Engineer: The target is the DUF2124 domain-containing protein from Candidatus Methanosuratincola, possibly one domain of it, and the binder is an antibody Fv with two chains, VH and VL.
Target: MLLESKVEVKGLSGLSKSFRAAVESIGKEGDMLFVGSPFTCLPFAEFLSYGIRDFPLKPFFMPSSEASKIREIVKDEGYGYQLGKLKAGTDYRIVTLLGGLAIPKYGVPPKVLKEAIDSLPGKKDKVAVCFQGSLRSPEWTNTFQFKYLIDTDLTVAME
Starting design: VH: EVQLVESGGGLVQPGGSLRLSCAASGFSIDESSMHWVRQAPGKGLEWVAGILKAFDDSYYADSVKGRFTISADTSKNTAYLQMNSLRAEDTAVYYCARSGSLSPWTLYYWGQGTLVTVSS VL: DIQMTQSPSSLSASVGDRVTITCRASQFVFSFLLAWYQQKPGKAPKLLIYGASNLQSGVPSRFSGSGSGTDFTLTISSLQPEDFATYYCQQHFLGPFTFGQGTKVEIK

Computed backbone of the complex, before any changes:
């Protein structure tokens, strides 16, 4: 069963396009919550936020399972995004889990994370963005019902 | 103008302790991540530790984990590196560096460095 | 951890020469997570290139960067006396920051 692209024309561009398509399919309004370990995941949350910058969705970042530390992701005057103030969304339409959560050194158990996410307001359709299948394991897929799982194949050096 | 000024280096015996300081100006240290990078004499650059104060998160290289502690005091706009159980291989110039808020972990600004010598 | 291997470890070149330094990652690195630094003797490193190919403000246009995946290149199109230094590549994709071992450029 072939479930992912064998060739990427542009790895970063392909990731952005696939994420944008997934968000369009689910809904473009409300709040977006990115969930990840800050050191490995924050650059990708900012990059993905840029790719949907024209959608009315407001992006936020939750460091691991710590809902009390959620911050907004805000547009900078230039062409990028950065962390904003300590502020939670009020209606999370989409929750995007980033693959750094599966790295043992930086991640959290999926069940602990699910409990934190379940406490948050909104419909919270789940999207996974990972590399080399890091969120495909039964540990994650048995805990979360992902509407989309975007998995970047890093074995092709064509980017 | 962004500036980073390190202090606190010196000569210390193996097993001793030192505390390095990095005084920042021209930005608030809770708007980006702060890092320590060291360079042993005649050697290359080695990342040591980083702090993202916005999330109270700290990260360490395996070579220093359990011995070094990075921290920040936003009221003084200063980052710190507490170095305990020092070893000869910790001898290096220690640089403080700041990442950009819009870029993935690129070190845009560097201090002048402070020398730590661990020898008996 | 991703290891970054620079080549060559050192080189000597004349003023005006084109200099090429390569950096090879042990596994895939997204280009926006790749940077180049210059360090002159006795000084702190200075950012030259971010996102593999973007010139930092104030860096002369004779410097350029390219590459993706596992292979990255820093080029100095016409070497100047002030360019003798050690050059480091750096990545942050998976795990902690890692630097290449450095390439020392000497002018002769």
């Amino acid at each position: 069963m072939l479930l992912e692209s064998k060739v990427e024309v542009k790895g970063l561009s392909g990731l952005s396009k696939s994420f944008r398509a997934a968000v369009e399919s689910i809904g473009k309004e409300g709040d977006m919550l990115f969930v990840g370990s800050p050191f490995t995941c924050l650059p990708f949350a900012e990059f993905l936020s840029y790719g949907i910058r024209d959608f009315p969705l407001k992006p936020f970042f939750m460091p691991s399972s710590e809902a009390s530390k959620i911050r907004e992701i805000v547009k900078d005057e230039g062409y990028g995004y950065q962390l904003g103030k300590l502020k939670a969304g009020t209606d999370y339409r989409i929750v995007t889990l980033l693959g750094g959560l599966a790295i043992p050194k930086y991640g959290v158990p999926p069940k602990v994370l699910k409990e934190a996410i379940d406490s948050l307001p909104g419909k919270k359709d789940k999207v996974a963005v990972c590399f080399q299948g890091s969120l495909r394991s039964p540990e994650w897929t048995n805990t979360f019902q992902f509407k989309y799982l975007i998995d970047t194949d890093l074995t092709v050096a064509m980017e | 103008e962004v500036q980073l000024v390190e202090s606190g280096g010196g000569l210390v015996q193996p097993g001793g302790s030192l505390r390095l300081s990095c005084a920042a100006s021209g930005f608030s240290i809770d708007e980006s991540s702060m890092h320590w990078v060291r360079q042993a004499p005649g050697k290359g650059l080695e990342w040591v530790a980083g702090i993202l104060k916005a999330f109270d998160d700290s990260y360490y290289a395996d070579s220093v984990k359990g011995r070094f502690t990075i921290s920040a005091d936003t009221s003084k706009n200063t980052a710190y590196l507490q170095m305990n159980s020092l070893r000869a291989e910790d001898t290096a110039v220690y640089y403080c560096a700041r990442s950009g808020s819009l870029s993935p972990w690129t070190l845009y600004y560097w201090g002048q460095g402070t020398l730590v010598t661990v020898s008996s | 951890d991703i290891q970054m291997t620079q080549s060559p470890s050192s080189l000597s070149a004349s003023v005006g020469d084109r200099v090429t330094i390569t950096c090879r990652a042990s596994q895939f690195v997204f280009s926006f997570l790749l940077a180049w630094y210059q360090q002159k003797p006795g000084k702190a490193p200075k950012l030259l290139i971010y996102g593999a190919s973007n010139l930092q403000s104030g860096v002369p246009s004779r410097f350029s960067g390219s590459g993706s995946g596992t292979d990255f290149t820093l080029t100095i199109s016409s070497l100047q006396p002030e360019d003798f230094a050690t050059y480091y590549c750096q990545q942050h994709f998976l795990g902690p920051f890692t630097f290449g071992q450095g390439t020392k450029v000497e002018i002769k």
Where does the starting design sit?

Analyst: Mostly over a greasy helical stretch of the target, Pro38 to Phe44, with Leu12 from another helix beside it. VH Phe55, in CDR-H2, reaches target strand residues Pro63, Arg71 and Leu83, while CDR-H3 lies along Tyr81, Gln82, Leu42 and Pro43. On the VL side, Phe30, Phe32 and Phe93 pack around target Phe44, and His92 hydrogen-bonds to the backbone of target Phe39. Polar and charged groups, including Lys69, Arg71 and Lys105, ring this surface. Residue numbers run sequentially along each chain.

Engineer: How firm is all this?

Analyst: The structures and the binding outcomes are computed by a model, not measured, so whether any of these designs really binds is unknown.

Engineer: The first candidate combines VH His35Ser in CDR-H1, VL Phe32Pro in CDR-L1 and VL Gly95Arg in CDR-L3. How does it fare?

Analyst: It is predicted to impair binding severely, so the working design stays as it is. There, VH His35 packs on target Phe39, and VL Phe32 packs on Leu12, Pro43 and Phe44; VL Gly95 makes only slight contact with Thr40 and Tyr106. With the swaps, none of the three positions has a reliably placed contact. A likely reason is that serine and proline are too small to replace the lost ring surface, though the three effects can't be separated.

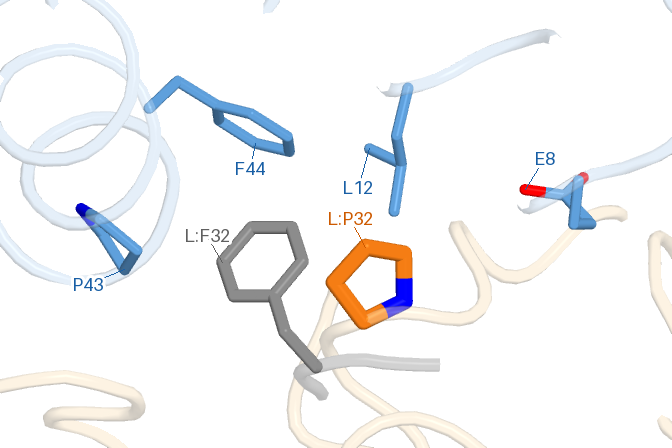
VL Phe32Pro, with the old side chain in gray, the new one in orange and target residues Glu8, Leu12, Pro43 and Phe44 in blue. Here and below, any dashes link polar atoms that lie close in one sampled model; a bond that most other predictions lack is treated as absent in the text.

Engineer: Next, two CDR-H3 swaps: VH Leu102Ser and VH Tyr108Asp.

Analyst: This pair is predicted to be neutral, and it is not carried forward. VH Leu102 packs on target Tyr81 and Gln82, whereas Ser102 packs on Tyr79 instead. Position 108 has no steady target contact before or after. Elsewhere, VH Ser101 gains a hydrogen bond to target Asp76 and VL Thr70 packs on Val156. These gains may offset the smaller side chain at 102.

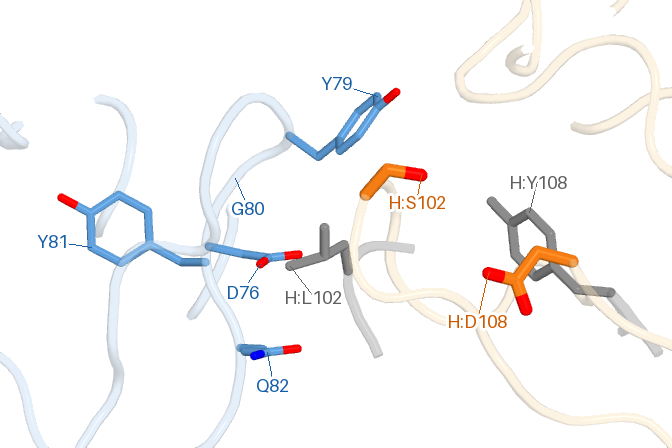
VH Leu102Ser and Tyr108Asp, with target residues Asp76, Tyr79, Gly80, Tyr81 and Gln82.

Engineer: What about VH Ser101Pro in CDR-H3 with VL Phe93Tyr in CDR-L3?

Analyst: Binding is predicted to be impaired, and the working design is unchanged. VH Ser101 packs on target Gln82; Pro101 only grazes that strand. VL Phe93 packs on Phe44 and Phe131, and Tyr93 keeps just Phe44. VH Asp57 does gain packing on Phe39. One inference is that tyrosine's added hydroxyl suits this greasy patch poorly, but the candidate doesn't show which swap matters more.

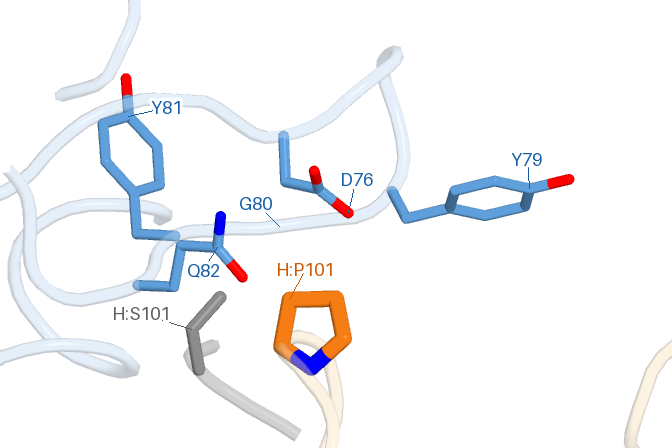
VH Ser101Pro, with the old binder laid onto the new pose and target residues Asp76, Tyr79, Gly80, Tyr81 and Gln82.

Engineer: Then a candidate with more aromatic swaps: VH Ser101Tyr and Trp105Phe in CDR-H3, plus VL His92Trp in CDR-L3.

Analyst: Predicted to be deleterious, so it is set aside. VH Tyr101 packs on target Tyr79 as well as Gln82, but Phe105 keeps only Pro43 where Trp105 also covers Leu42. VL Trp92 spreads over Phe39, Thr40 and Pro43, yet loses the hydrogen bond that His92 makes to the backbone of Phe39. VH Phe55 also loses its backbone hydrogen bond to Lys69. Perhaps the extra ring surface doesn't repay the lost polar contacts.

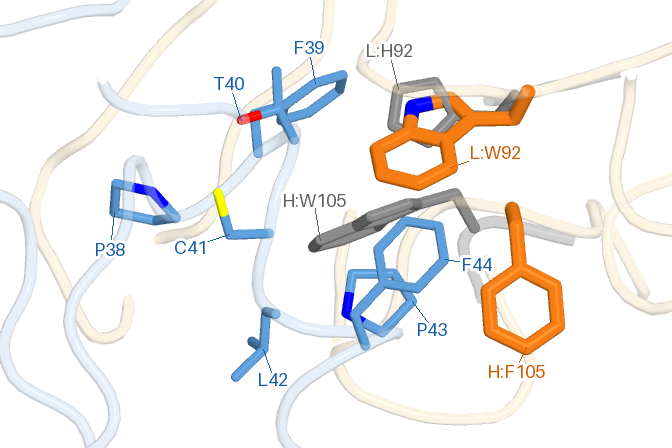
VH Trp105Phe and VL His92Trp, with target residues Pro38, Phe39, Thr40, Cys41, Leu42, Pro43 and Phe44.

Engineer: And aliphatic swaps in the same area: VH Trp105Leu, VL His92Ile and VL Leu94Val?

Analyst: Again the prediction is impaired binding, and the working design holds. VH Leu105 packs on target Phe39 and Pro43 but gives up Leu42. VL Ile92 has no steady target contact, losing both the packing and the hydrogen bond of His92 at Phe39. VL position 94 contributes little in either version. The whole pose shifts, with VH Ser33 and Pro104 picking up contacts with Phe39 and Glu46. Isoleucine's side chain cannot hydrogen-bond, which may be part of the cost.

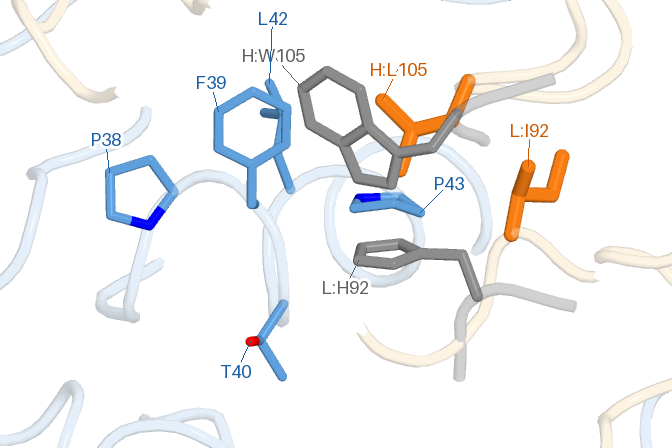
VH Trp105Leu and VL His92Ile, with target residues Pro38, Phe39, Thr40, Leu42 and Pro43.

Engineer: Now VH Ala54Glu in CDR-H2 with VL Phe93Trp in CDR-L3. Does the acid help beside target Arg71?

Analyst: No. The pair is predicted to impair binding by a wide margin, and neither swap is kept. VH Ala54 packs on Arg71 and hydrogen-bonds to it through its backbone; Glu54 keeps the packing, but no salt bridge appears. VL Trp93 still packs on Phe44 and Phe131, as Phe93 does. VH Phe55 loses its backbone hydrogen bond to Lys69. These contact changes don't explain so large a drop.

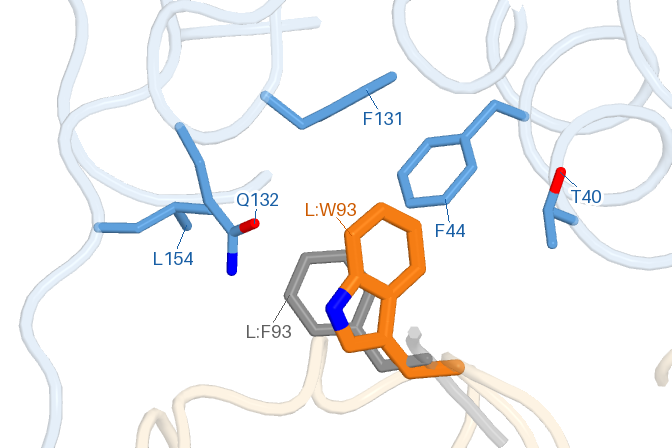
VL Phe93Trp, with target residues Thr40, Phe44, Phe131, Gln132 and Leu154.

Engineer: The next candidate carries VH Leu52Ile and Tyr59Arg in CDR-H2, and VH Gly100Ile in CDR-H3.

Analyst: It is predicted to improve binding, and all three swaps enter the working design. VH Leu52 only brushes the target, while Ile52 packs on Pro38 and Phe39. Arg59 keeps Tyr59's packing on Phe39 and Tyr106 and adds a hydrogen bond to Ser37. Ile100 packs on Tyr79, where Gly100 has no steady contact. Added side-chain contact is a plausible reason, but the gain can't be assigned to any one swap.

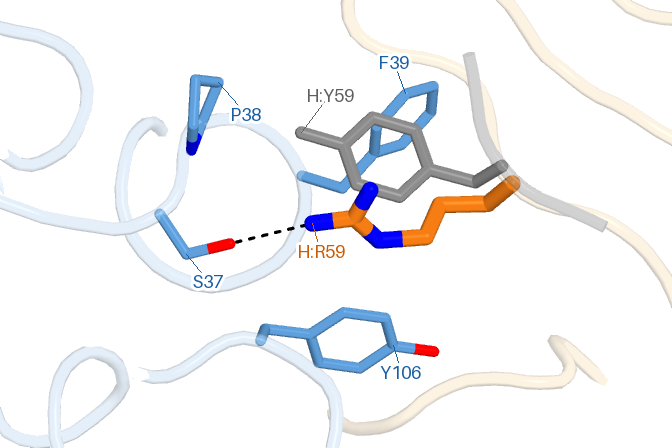
VH Tyr59Arg, with target residues Ser37, Pro38, Phe39 and Tyr106.

Engineer: Suppose VH Arg59 goes back to tyrosine, alongside VH Pro104Gly in CDR-H3 and VL Phe93Gly in CDR-L3.

Analyst: That candidate is predicted to be deleterious; Arg59 and the rest of the working design stay. VH Tyr59 still packs on target Phe39 and Tyr106 and hydrogen-bonds to Tyr106, but the bond to Ser37 goes. Gly104 makes only slight contact with Pro43, which Pro104 packs against. VL Gly93 loses Phe93's packing on Phe44 and Leu154. Glycine has no side chain to cover greasy surface, a likely contributor at both positions.

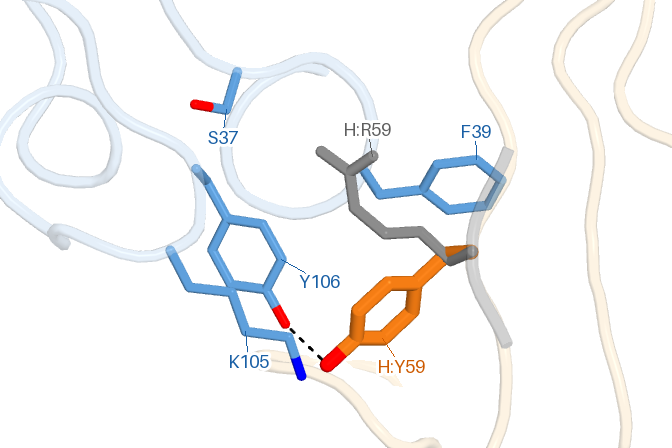
VH Arg59Tyr, with target residues Ser37, Phe39, Lys105 and Tyr106.

Engineer: What do VH Ser58Leu in CDR-H2 and VH Trp105Arg in CDR-H3 do together?

Analyst: Together they are predicted to be beneficial, and both are carried forward. VH Trp105 packs on target Phe39 and Pro43 and hydrogen-bonds to the backbone of Phe39. Arg105 keeps Pro43 and forms a salt bridge with Glu46. Position 58 makes only marginal contact before and after. There are losses too, including the salt bridge between VH Asp30 and target Arg71, while VH Asp57 gains a hydrogen bond to the backbone of Phe39. The opposite charges at Arg105 and Glu46 offer a reasonable explanation, though Leu58 isn't tested alone.

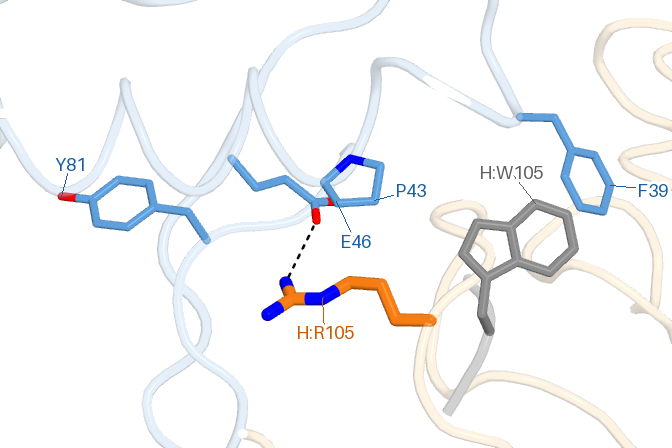
VH Trp105Arg, with target residues Phe39, Pro43, Glu46 and Tyr81.

Engineer: Can the middle of the interface take more bulk, with VH Gly50Leu in CDR-H2 and VH Pro104Phe in CDR-H3?

Analyst: Binding is predicted to be severely impaired, so the working design keeps Gly50 and Pro104. Leu50 has no steady target contact, and Phe104 packs on Pro38 and Phe39 rather than Phe39 and Pro43. The pose shifts: VH His35 and Trp47 both lose their packing on Phe39, and Ile52 loses Pro38. Too much bulk near Phe39 is the likely problem, but either swap could be responsible.

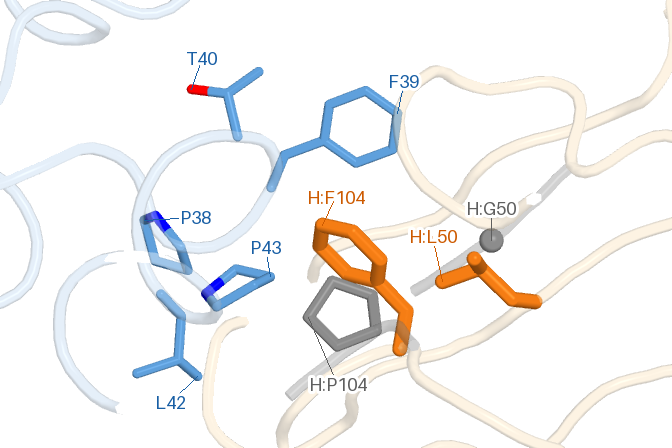
VH Pro104Phe and Gly50Leu, with target residues Pro38, Phe39, Thr40, Leu42 and Pro43.

Engineer: Try VH Leu58Arg in CDR-H2 and VH Ile100Val in CDR-H3.

Analyst: Little changes: the candidate is predicted to be neutral and isn't adopted. VH Leu58 barely meets target Tyr106, and Arg58 finds no steady contact. Val100 packs on Tyr79 just as Ile100 does. The two residues are similar in shape and greasiness, which fits the flat result.

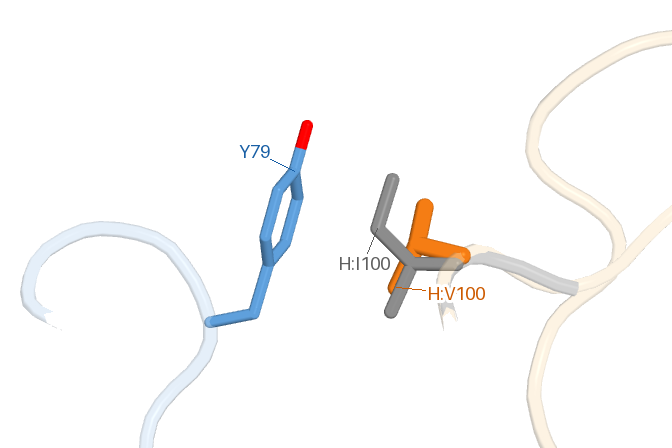
VH Ile100Val, with target residue Tyr79.

Engineer: And VH Ala54Val in CDR-H2 with VH Tyr108Thr in CDR-H3?

Analyst: This one is predicted to improve binding, and both swaps join the working design. The contacts give no clear reason. Val54 touches target Lys69 and Arg71 as lightly as Ala54 does, and Thr108 loses Tyr108's packing on Tyr79. Elsewhere, VL His92 packs on Phe39 and VL Phe93 on Phe131, while VL Phe30 gives up Leu154.

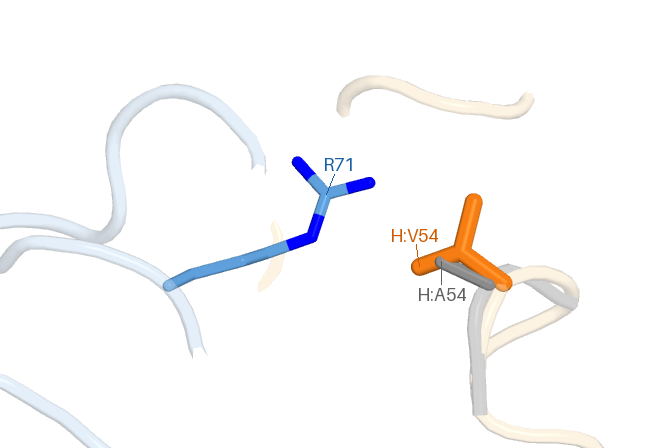
VH Ala54Val, with target residue Arg71.

Engineer: VH Arg59Tyr again, this time with VL Phe32Ile in CDR-L1?

Analyst: Impaired binding is the prediction, and the working design retains Arg59 and Phe32. VH Arg59 hydrogen-bonds to target Ser37 and Thr40; Tyr59 loses both bonds but keeps its packing on Phe39 and Tyr106. VL Ile32 holds Leu12 and Phe47 but not Pro43 or Phe44. The salt bridge from VH Asp56 to Lys69 also disappears. Isoleucine's smaller, non-aromatic side chain may cover this patch less well, although the two swaps remain entangled.

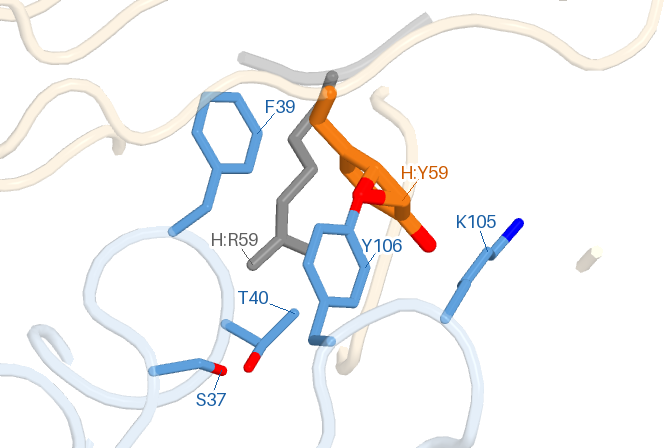
VH Arg59Tyr, with target residues Ser37, Phe39, Thr40, Lys105 and Tyr106.

Engineer: Next come VH Ile52Tyr and Arg59Leu in CDR-H2, with VL Phe28Asn in CDR-L1.

Analyst: The combination is predicted to be deleterious, and none of it is retained. VH Tyr52 packs on target Pro38 and Phe39, as Ile52 does. Leu59 keeps Phe39 but loses Tyr106 and the hydrogen bonds to Ser37 and Thr40. VL Phe28 packs on Gly11 and Leu154; Asn28 turns to Leu12, packing on it and hydrogen-bonding to its backbone. The pose shifts, and VH Phe55 loses Lys69 and Arg71. Leucine's inability to replace arginine's polar contacts is one likely factor.

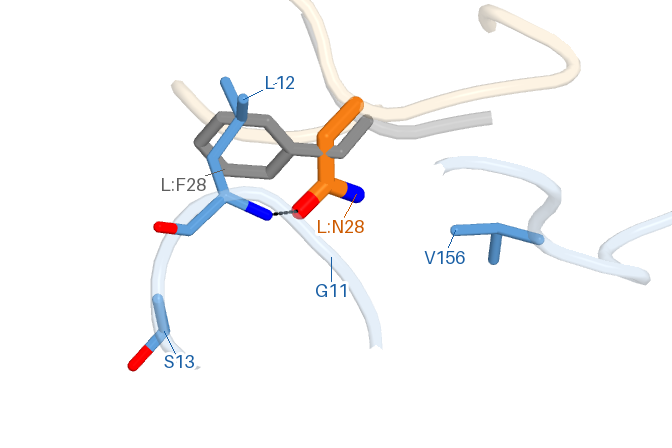
VL Phe28Asn, with the old binder laid onto the new pose and target residues Gly11, Leu12, Ser13 and Val156.

Engineer: What about three swaps to leucine: VH Ile51Leu in CDR-H2, VH Ile100Leu in CDR-H3 and VL Phe97Leu in CDR-L3?

Analyst: They are predicted to be neutral as a set, so the working design doesn't change. VH Leu51 brushes target Phe39 as Ile51 does, Leu100 still packs on Tyr79, and VL Leu97 still packs on Phe39. All three keep a greasy side chain and the same contacts, consistent with the result.

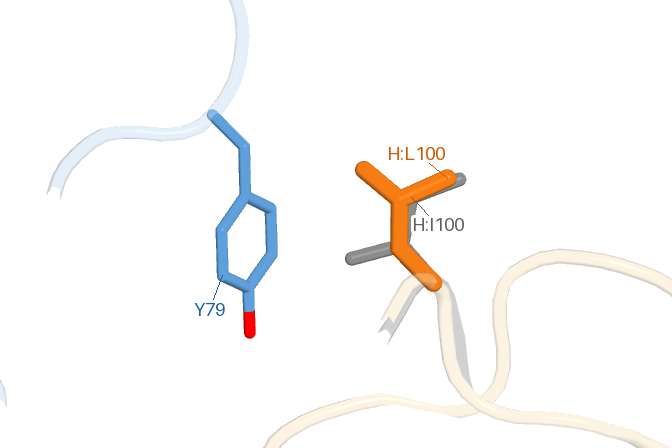
VH Ile100Leu, with target residue Tyr79.

Engineer: Which design comes out best overall?

Analyst: The one carrying VH Leu52Ile, Ala54Val, Ser58Leu, Tyr59Arg, Gly100Ile, Trp105Arg and Tyr108Thr, with VL unchanged. It is predicted to bind far better than the starting design.
Final design: VH: EVQLVESGGGLVQPGGSLRLSCAASGFSIDESSMHWVRQAPGKGLEWVAGIIKVFDDLRYADSVKGRFTISADTSKNTAYLQMNSLRAEDTAVYYCARSISLSPRTLTYWGQGTLVTVSS VL: DIQMTQSPSSLSASVGDRVTITCRASQFVFSFLLAWYQQKPGKAPKLLIYGASNLQSGVPSRFSGSGSGTDFTLTISSLQPEDFATYYCQQHFLGPFTFGQGTKVEIK

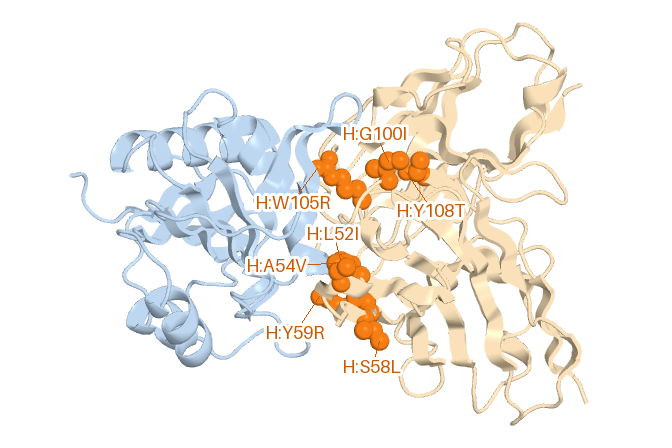
The whole final complex, with the target in pale blue, the binder in pale orange and the side chains that differ from the start as orange spheres.

Engineer: So what does this target want from a binder?

Analyst: The predictions favor a greasy core with well-placed polar contacts around it. For the core, they favor keeping VL Phe32 and Phe93 against target Phe44 and its neighbors: every candidate that replaces either one does worse, though always alongside other swaps. VL Phe28 and VH Pro104 follow the same pattern, with the same doubt. VH Phe55 packs across Pro38, Pro63 and Leu83 in the final design, but is never varied.

Around target Phe39, the predictions favor VH His35 and VL His92, the latter able to pack and hydrogen-bond at once. They disfavor crowding there, as with Leu50 and Phe104 together. At VH 59, arginine looks better than tyrosine or leucine, probably because it reaches Ser37 and Thr40 while still packing on Phe39. At VH 105, arginine suits the acidic Glu46; phenylalanine and leucine there both come with poorer predictions. None of these effects is isolated.

Some positions look forgiving. VH 100 accepts isoleucine, valine or leucine against Tyr79, and VH 58 accepts leucine or arginine. At VH 54, a small greasy residue looks safer than glutamate, even beside Arg71: a nearby opposite charge doesn't guarantee a salt bridge. One loose end is VH Lys65, which sits close to target Lys105 with the same charge; avoiding that clash is sensible chemistry, but no candidate tests it.